# Editing a nanobody against CyaY

The target is CyaY, an iron-sulfur cluster assembly protein from Alteromonadales.

Target sequence: MALDHSQYHQLADAVLDHITATIDDADLDLDYEQAGNVLELECADDSQIIINKQEAMNQIWVATKFGGFHFSYEEGEWKDDRSGVELYGFLAEAITKQGGEVIRF

Starting nanobody: QLQLVESGGGLVQPGGSLRLSCEASGFTVSDYATYWYRQAPGKQRELVAFIFVLGTTNYADSVKGRFTISRDNAKNTVYLQMNSLRPEDTAIYYCAKDDTTDGSDTLYWGKGTPVTVSS

Modelled complex:
Amino acid sequence: MALDHSQYHQLADAVLDHITATIDDADLDLDYEQAGNVLELECADDSQIIINKQEAMNQIWVATKFGGFHFSYEEGEWKDDRSGVELYGFLAEAITKQGGEVIRF
Amino acid sequence: QLQLVESGGGLVQPGGSLRLSCEASGFTVSDYATYWYRQAPGKQRELVAFIFVLGTTNYADSVKGRFTISRDNAKNTVYLQMNSLRPEDTAIYYCAKDDTTDGSDTLYWGKGTPVTVSS
């Protein structure tokens, strides 16, 4: 069964909140701005990782220097529709490779 | 000029092993997600294995425990070690990478290397 609008936003917002809370707690050289459905991470070299709620598809889209990934909620996890990779492990790795900061979500 | 060139395919008996190579040129392979896909006759291409930029991997359920994706950064090459091969693994195997053009969700594909598992 597909998620309804309310369920999707509850789950997707929890992801964005967890990401920003983790960054705040870790005191990293990694900034962020959030406006509406978009969370923008700014790495120390001014490159960006863009995390976008894509509600029409019930997905979270992430754009990195290494490619774009589209995560769907599956049995308690967000997994990319192409690679099957889990969102938090992927994001931690992307932040480290692109921005040089080690983070655990 | 970007290229992905697969090699190492061939004919092998059930239970046998093959190692596929995907040699990249024109870019650094560890700067991109890299995939192995396969396409059996009359079927759509399907994910086999995935490796990310610092080594996180994922596998299709049908190959877990039998196939291993790896990368040698000094050789700019991604490998697929295929063990305990079955007739159902018969397919053309493709290496692919994410295209990082702004707004693009496409994959850049290699030419493919055929694998036949048969008695």

Numbering runs sequentially along each chain, not by an antibody scheme. Every structure and every effect on binding here is a computed prediction, not a measurement.

On one side of the site, the nanobody's CDR1 and CDR2 loops meet a CyaY helix bearing Glu93 and Lys97. In the middle lie the target's aromatic Phe66 and Phe69. On the other side, CDR3 reaches the target's His70 and Arg82, near the acidic Asp80 and Asp81.

Each trial makes replacements in the parent, the best design so far.

## 1. Asp31Glu + Leu54Asn + Leu107Val

These replacements, one in each CDR, are predicted to weaken binding greatly. In the parent, Asp31 forms a salt bridge with CyaY's Lys97, Leu54 rests on the helix, and Leu107 lies against the target's Arg82. The variant cannot be placed reliably, so its contacts are unknown. Lost nonpolar packing is a possible cause, but no single replacement can be blamed.

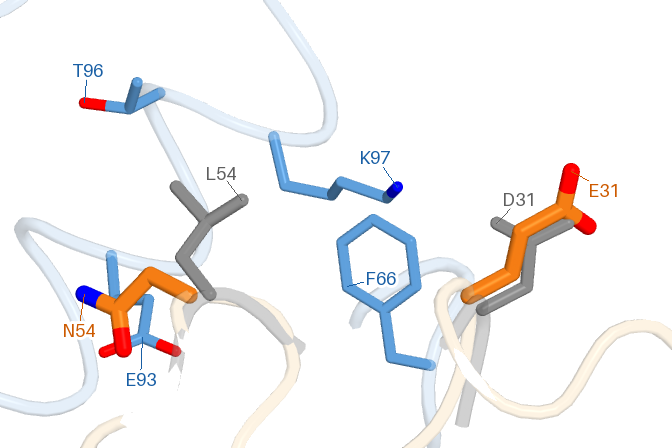
Leu54Asn and Asp31Glu, overlaid on the parent's pose near CyaY's Phe66, Glu93, Thr96 and Lys97, with old side chains gray, new ones orange and target residues blue. Dashes in these pictures mark polar contacts in a single prediction; the text follows the consensus of the predictions, so the two can differ.

## 2. Leu54Tyr

Alone, this CDR2 replacement is a large predicted loss. Leu54 fits against the target's Glu93, Thr96 and Lys97 while its backbone hydrogen-bonds to Glu93. With tyrosine, no dependable binding arrangement emerges. A long, rigid ring may not fit where leucine does.

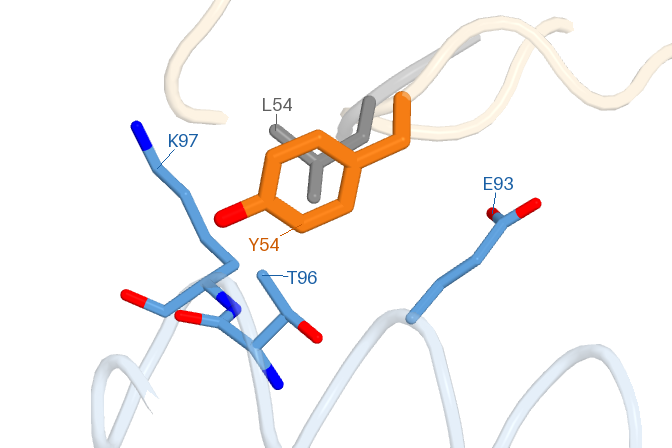
Leu54Tyr beside CyaY's Glu93, Thr96 and Lys97.

## 3. Asp98Arg

Reversing this CDR3 charge is predicted to be very harmful. Asp98 touches CyaY's Gly67 and forms a salt bridge with its Arg82. The variant's position is uncertain, but arginine would plausibly turn that attraction into repulsion while adding bulk.

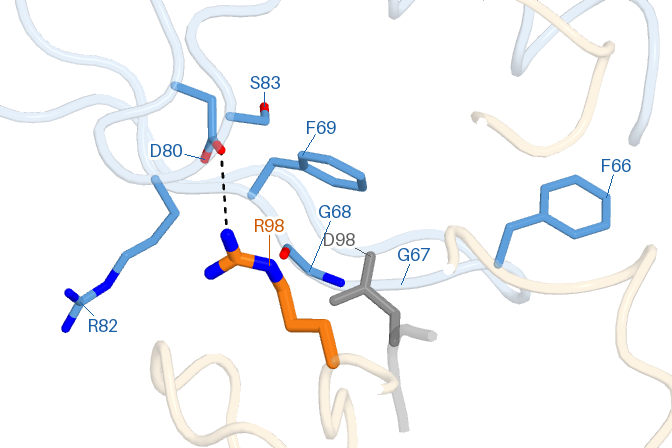
Asp98Arg with CyaY's Gly67, Phe69, Asp80 and Arg82.

## 4. Ser30Phe + Asn58His + Asp98Lys

Predicted binding is sharply reduced, and the complex has no trustworthy geometry. The parent's Ser30 only grazes CyaY's Lys97, while Asn58 hydrogen-bonds to the target backbone at Ser83. Lysine at 98 repeats the charge reversal of trial 3, making it a natural suspect, though the other replacements may contribute.

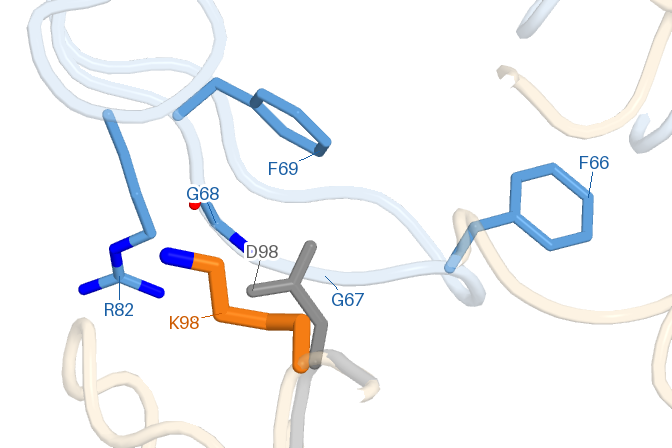
Asp98Lys, overlaid on the parent's pose, near CyaY's Phe66, Gly67, Phe69 and Arg82.

## 5. Leu54Phe

Phenylalanine at 54 is predicted to be strongly deleterious. Leucine's fit against the target helix gives way to an unresolved interface. Since phenylalanine lacks tyrosine's hydroxyl and fares similarly, ring size or shape is the likelier problem.

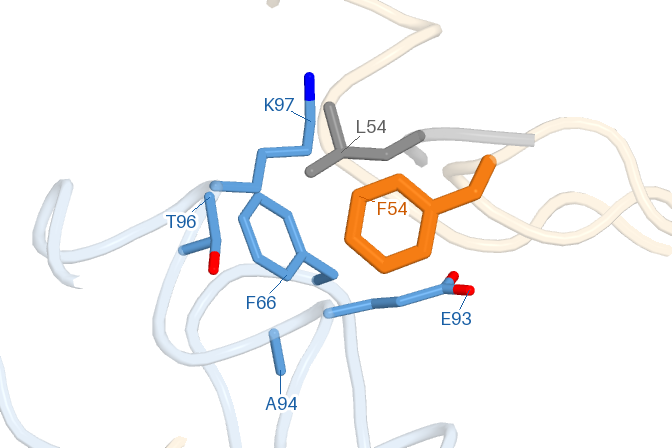
Leu54Phe near CyaY's Phe66, Glu93, Thr96 and Lys97.

## 6. Tyr35Arg + Leu54Trp + Asp105Phe

Together these bring a large predicted loss. The parent's Tyr35 leans on CyaY's Arg82 and Ser83, and its Asp105 hydrogen-bonds to the target's His70. No reliable contacts can be read from the variant. A still larger ring at 54 and a positive charge near Arg82 are both plausible liabilities.

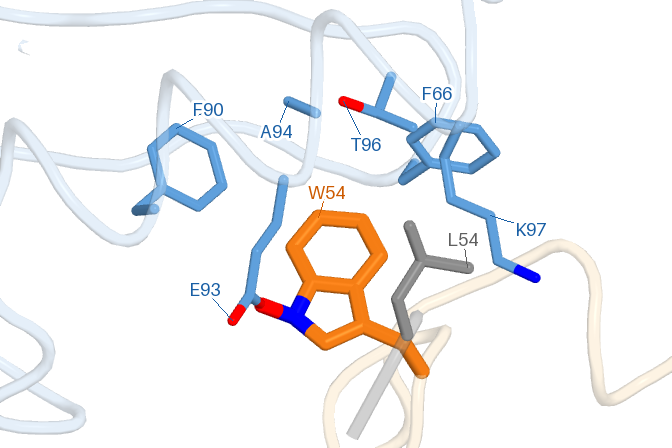
Leu54Trp with CyaY's Phe66, Phe90, Glu93 and Lys97.

## 7. Tyr35Glu + Thr56Arg + Thr106Gln

This combination is predicted to weaken binding, so the starting design remains the parent. Glu35 trades tyrosine's packing for a salt bridge with CyaY's Arg82. Arg56 stretches across the target's Val85, Gly89 and Glu93, bonding to the Gly89 backbone but giving up threonine's side-chain hydrogen bond to Glu93. Position 106, already marginal, makes no lasting contact.

Elsewhere, the backbones of the binder's Gly55 and Asp105 lose their hydrogen bonds to Glu93 and Arg82. The new contacts apparently do not repay what is disturbed.

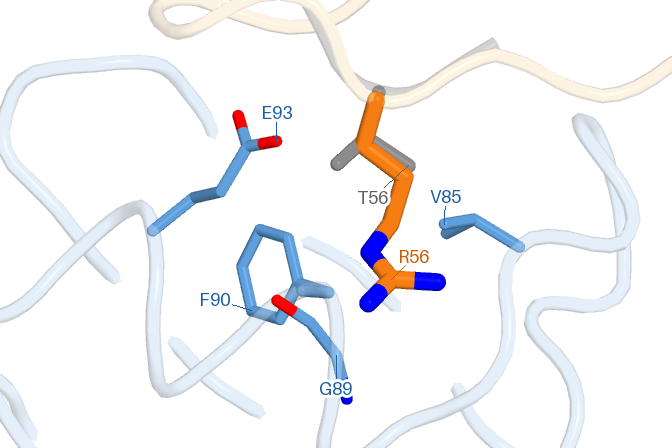
Thr56Arg beside CyaY's Val85, Gly89, Phe90 and Glu93.

## 8. Asp105Arg

Reversing this CDR3 charge is predicted to be beneficial, and the variant becomes the parent. Arg105 keeps aspartate's hydrogen bonds to CyaY's His70 and Arg82, adds packing against Gly68 and Arg82, and forms salt bridges with Asp80 and Asp81.

The gain comes despite the nearby positive charge of Arg82 and some lost packing by the binder's Val53 and Asp98. The target's acidic pair probably explains it, through the new bridges, the removal of a negative neighbor, or both.

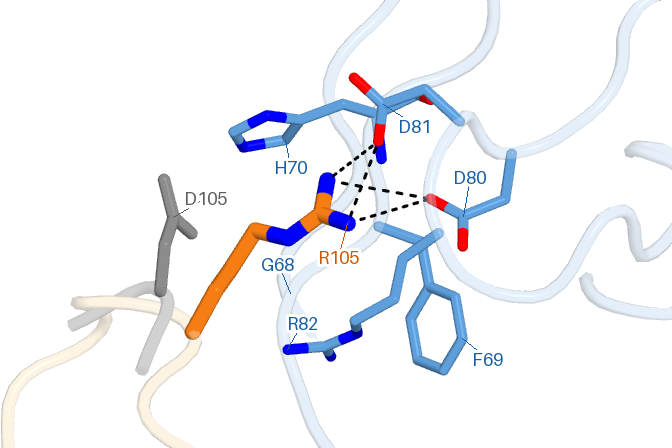
Asp105Arg among CyaY's His70, Asp80, Asp81 and Arg82.

## 9. Ala33Met + Phe52Tyr + Asn58Ile

These replacements are predicted to be very harmful, leaving the binding mode undetermined. The parent's Phe52 nestles among CyaY's Phe66, Phe69, Phe90, Glu93 and Ala94, a largely nonpolar pocket that may not accept a hydroxyl. However, Met33 also adds bulk near the target's rings, and Ile58 cannot make asparagine's side-chain hydrogen bond, so the cause stays open.

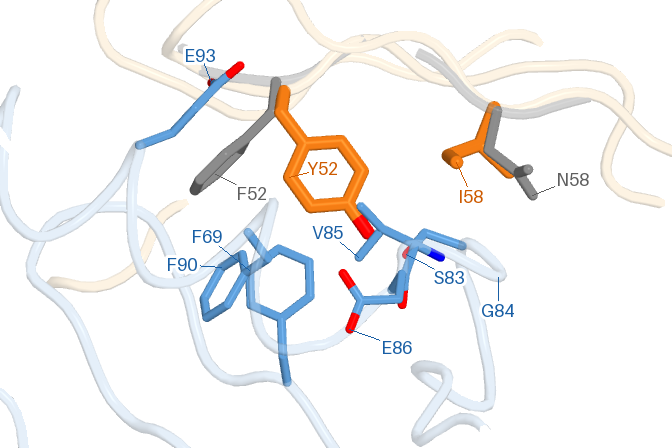
Phe52Tyr and Asn58Ile, overlaid on the parent's pose, with CyaY's Phe69, Ser83, Phe90 and Glu93.

## 10. Phe52Leu + Asn58Tyr + Leu107Glu

Predicted binding falls far below the parent's, with no credible placement. Leucine may underfill the pocket that holds Phe52, Tyr58 may miss the bond to CyaY's Ser83, and Glu107 replaces a nonpolar contact with Arg82. Any attraction between that glutamate and the arginine does not rescue the set.

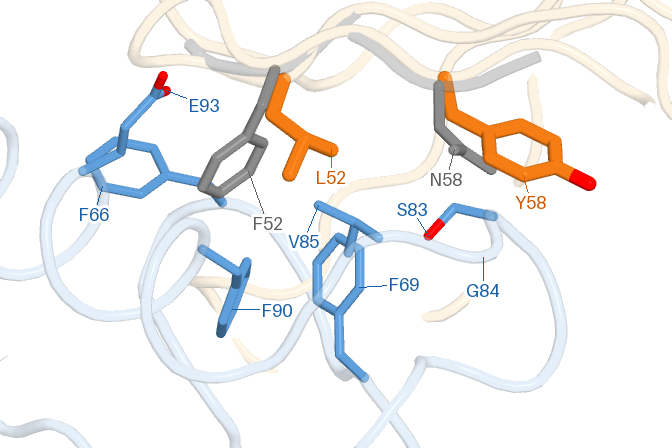
Phe52Leu and Asn58Tyr, overlaid on the parent's pose, with CyaY's Phe66, Phe69, Ser83 and Phe90.

## 11. Tyr35Val

Shrinking this CDR1 residue is predicted to weaken binding severely. In the current parent, Tyr35 lies against CyaY's Arg82 and Ser83 and hydrogen-bonds to Arg82. The variant's contacts cannot be assigned, but valine is probably too short to cover this loop. Tyrosine may also help shape the binder's own surface.

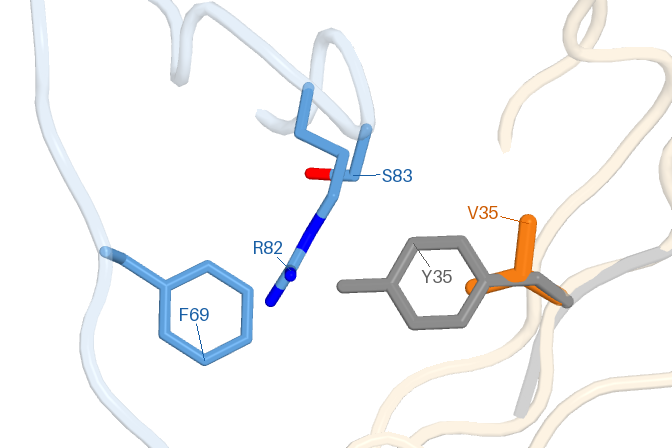
Tyr35Val, overlaid on the parent's pose, beside CyaY's Phe69, Arg82 and Ser83.

## 12. Thr56Ser + Thr100Ser + Gly103Phe

This set is a predicted gain and is carried forward. Where Gly103 has no stable contact, Phe103 lies across CyaY's strand residues Ile50, Asn52, Trp61, Val62 and Ala63, and its backbone bonds to His70. Ser56 keeps a hydrogen bond to the target's Glu93, while Ser100 makes only glancing contacts.

The binder's Ala33 gains a backbone bond with Phe66, and its Asp98 exchanges the Arg82 salt bridge for contacts with Gly67 and Gly68. Covering a fresh, mostly hydrophobic patch is the likeliest benefit, although Gly103Phe is not tested alone.

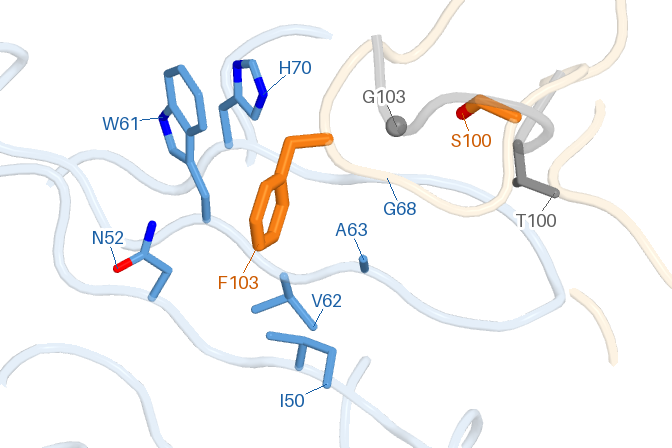
Gly103Phe and Thr100Ser, with the old binder overlaid on the new pose, near CyaY's Ile50, Asn52, Trp61, Ala63 and His70.

## 13. Thr34Met + Thr101Val + Asp102Gly

Predicted binding is improved, and all three replacements enter the parent. Position 34 has no regular target contact before or after, Val101 loses threonine's contact with CyaY's Lys65, and Gly102 merely brushes the surface.

In CDR1, Ser30 gains a backbone hydrogen bond to the target's Lys97 and Tyr32 settles against Phe66, while the binder's Tyr35 and Asp98 lose some contact. These changes do not clearly explain the gain, which may reflect altered loop shape.

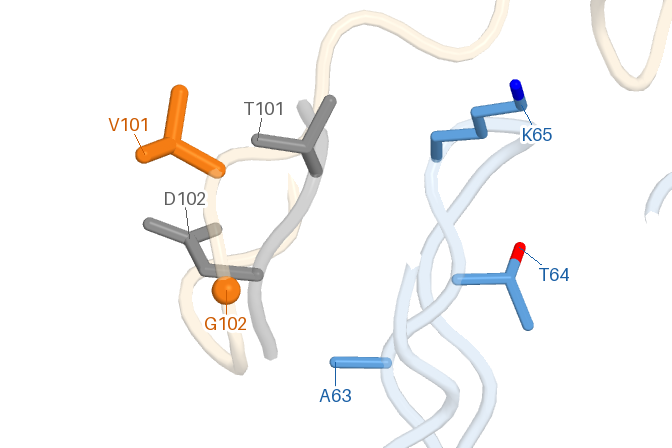
Asp102Gly and Thr101Val near CyaY's Ala63, Thr64 and Lys65.

## 14. Phe52Leu + Leu54Phe + Arg105Tyr

The trio is predicted to be highly deleterious and yields no convincing complex. It takes the ring out of the target's aromatic pocket and removes the charge that pairs with Asp80 and Asp81. It also includes Leu54Phe, a large predicted loss by itself in trial 5, so it says little about the other two positions.

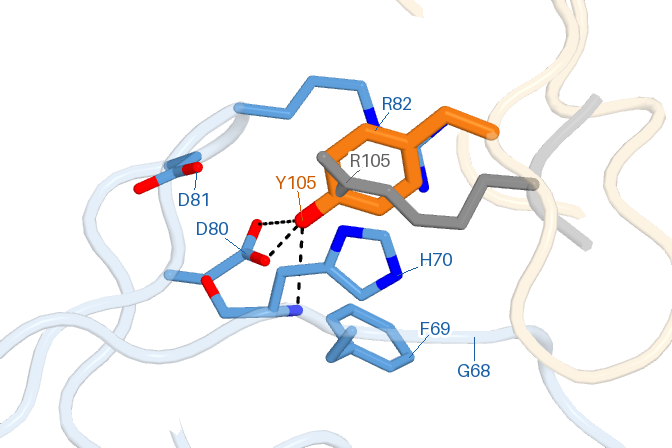
Arg105Tyr with CyaY's His70, Asp80, Asp81 and Arg82.

## 15. Phe50Trp

Enlarging this CDR2 ring gives a large predicted loss. Tryptophan touches the same target residues as phenylalanine: Phe69, Ser83 and Val85. The contacts therefore offer no explanation, though the bigger ring may fit the space less comfortably.

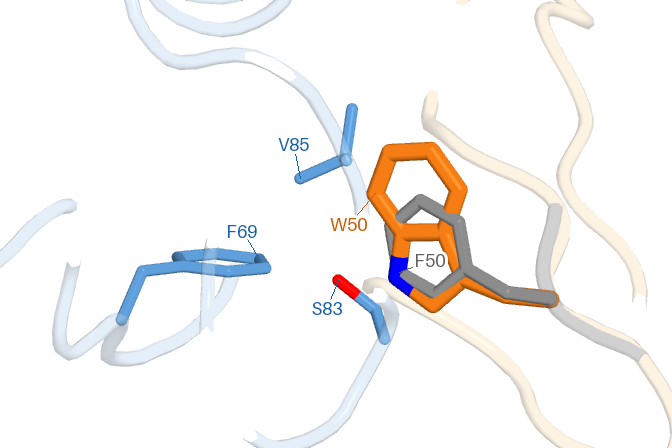
Phe50Trp against CyaY's Phe69, Ser83 and Val85.

## 16. Ser56Thr + Asn58Lys + Arg105Gly

The combination is predicted to be roughly neutral, and the parent is retained. Thr56 preserves the hydrogen bond to CyaY's Glu93. Lys58 swaps the bond to Ser83 for packing against Gly84 and Val85. Gly105 loses arginine's side-chain contacts, salt bridges included, and makes a backbone bond to Arg82.

New contacts from the binder's Tyr35, Asp98 and Ser100 may compensate. It is also possible that much of the gain in trial 8 comes simply from removing aspartate.

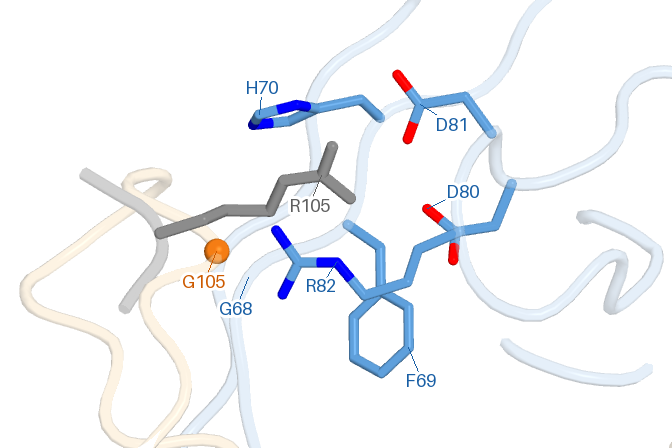
Arg105Gly beside CyaY's His70, Asp80, Asp81 and Arg82.

## What the predictions favor against CyaY

The best design comes from trial 13, and its predicted binding is far better than the starting nanobody's. It carries Thr34Met + Thr56Ser + Thr100Ser + Thr101Val + Asp102Gly + Gly103Phe + Asp105Arg, and its interface is modelled with confidence.

Final sequence: QLQLVESGGGLVQPGGSLRLSCEASGFTVSDYAMYWYRQAPGKQRELVAFIFVLGSTNYADSVKGRFTISRDNAKNTVYLQMNSLRPEDTAIYYCAKDDSVGFSRTLYWGKGTPVTVSS

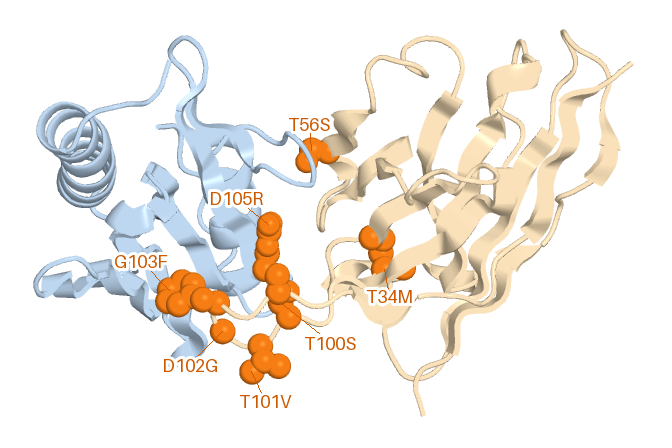
The whole final complex, with CyaY pale blue, the nanobody pale orange and side chains that differ from the start as orange spheres.

The predictions favor a closely fitted core: binder Phe50 against the target's Phe69 and Val85, Phe52 in the aromatic pocket, Leu54 on the helix and Tyr35 against Arg82. Phe103 extends the interface onto the strands around Trp61. The support for Phe52 and Phe103 comes only from contacts and combined replacements.

Around that core, they favor binder Asp98 opposite Arg82, a salt bridge present again in the final design, and a small hydroxyl side chain at 56 for Glu93. Asp31 stays paired with the target's Lys97. At 105, arginine is preferred to aspartate, though glycine is tolerated in one combination.

The clearest things to avoid are aromatic rings at 54, tryptophan at 50, valine at 35 and a positive charge at 98. Here the predicted gains all come from designs that rework CDR3 while keeping Tyr35, Phe50, Phe52, Leu54 and Asp98 intact.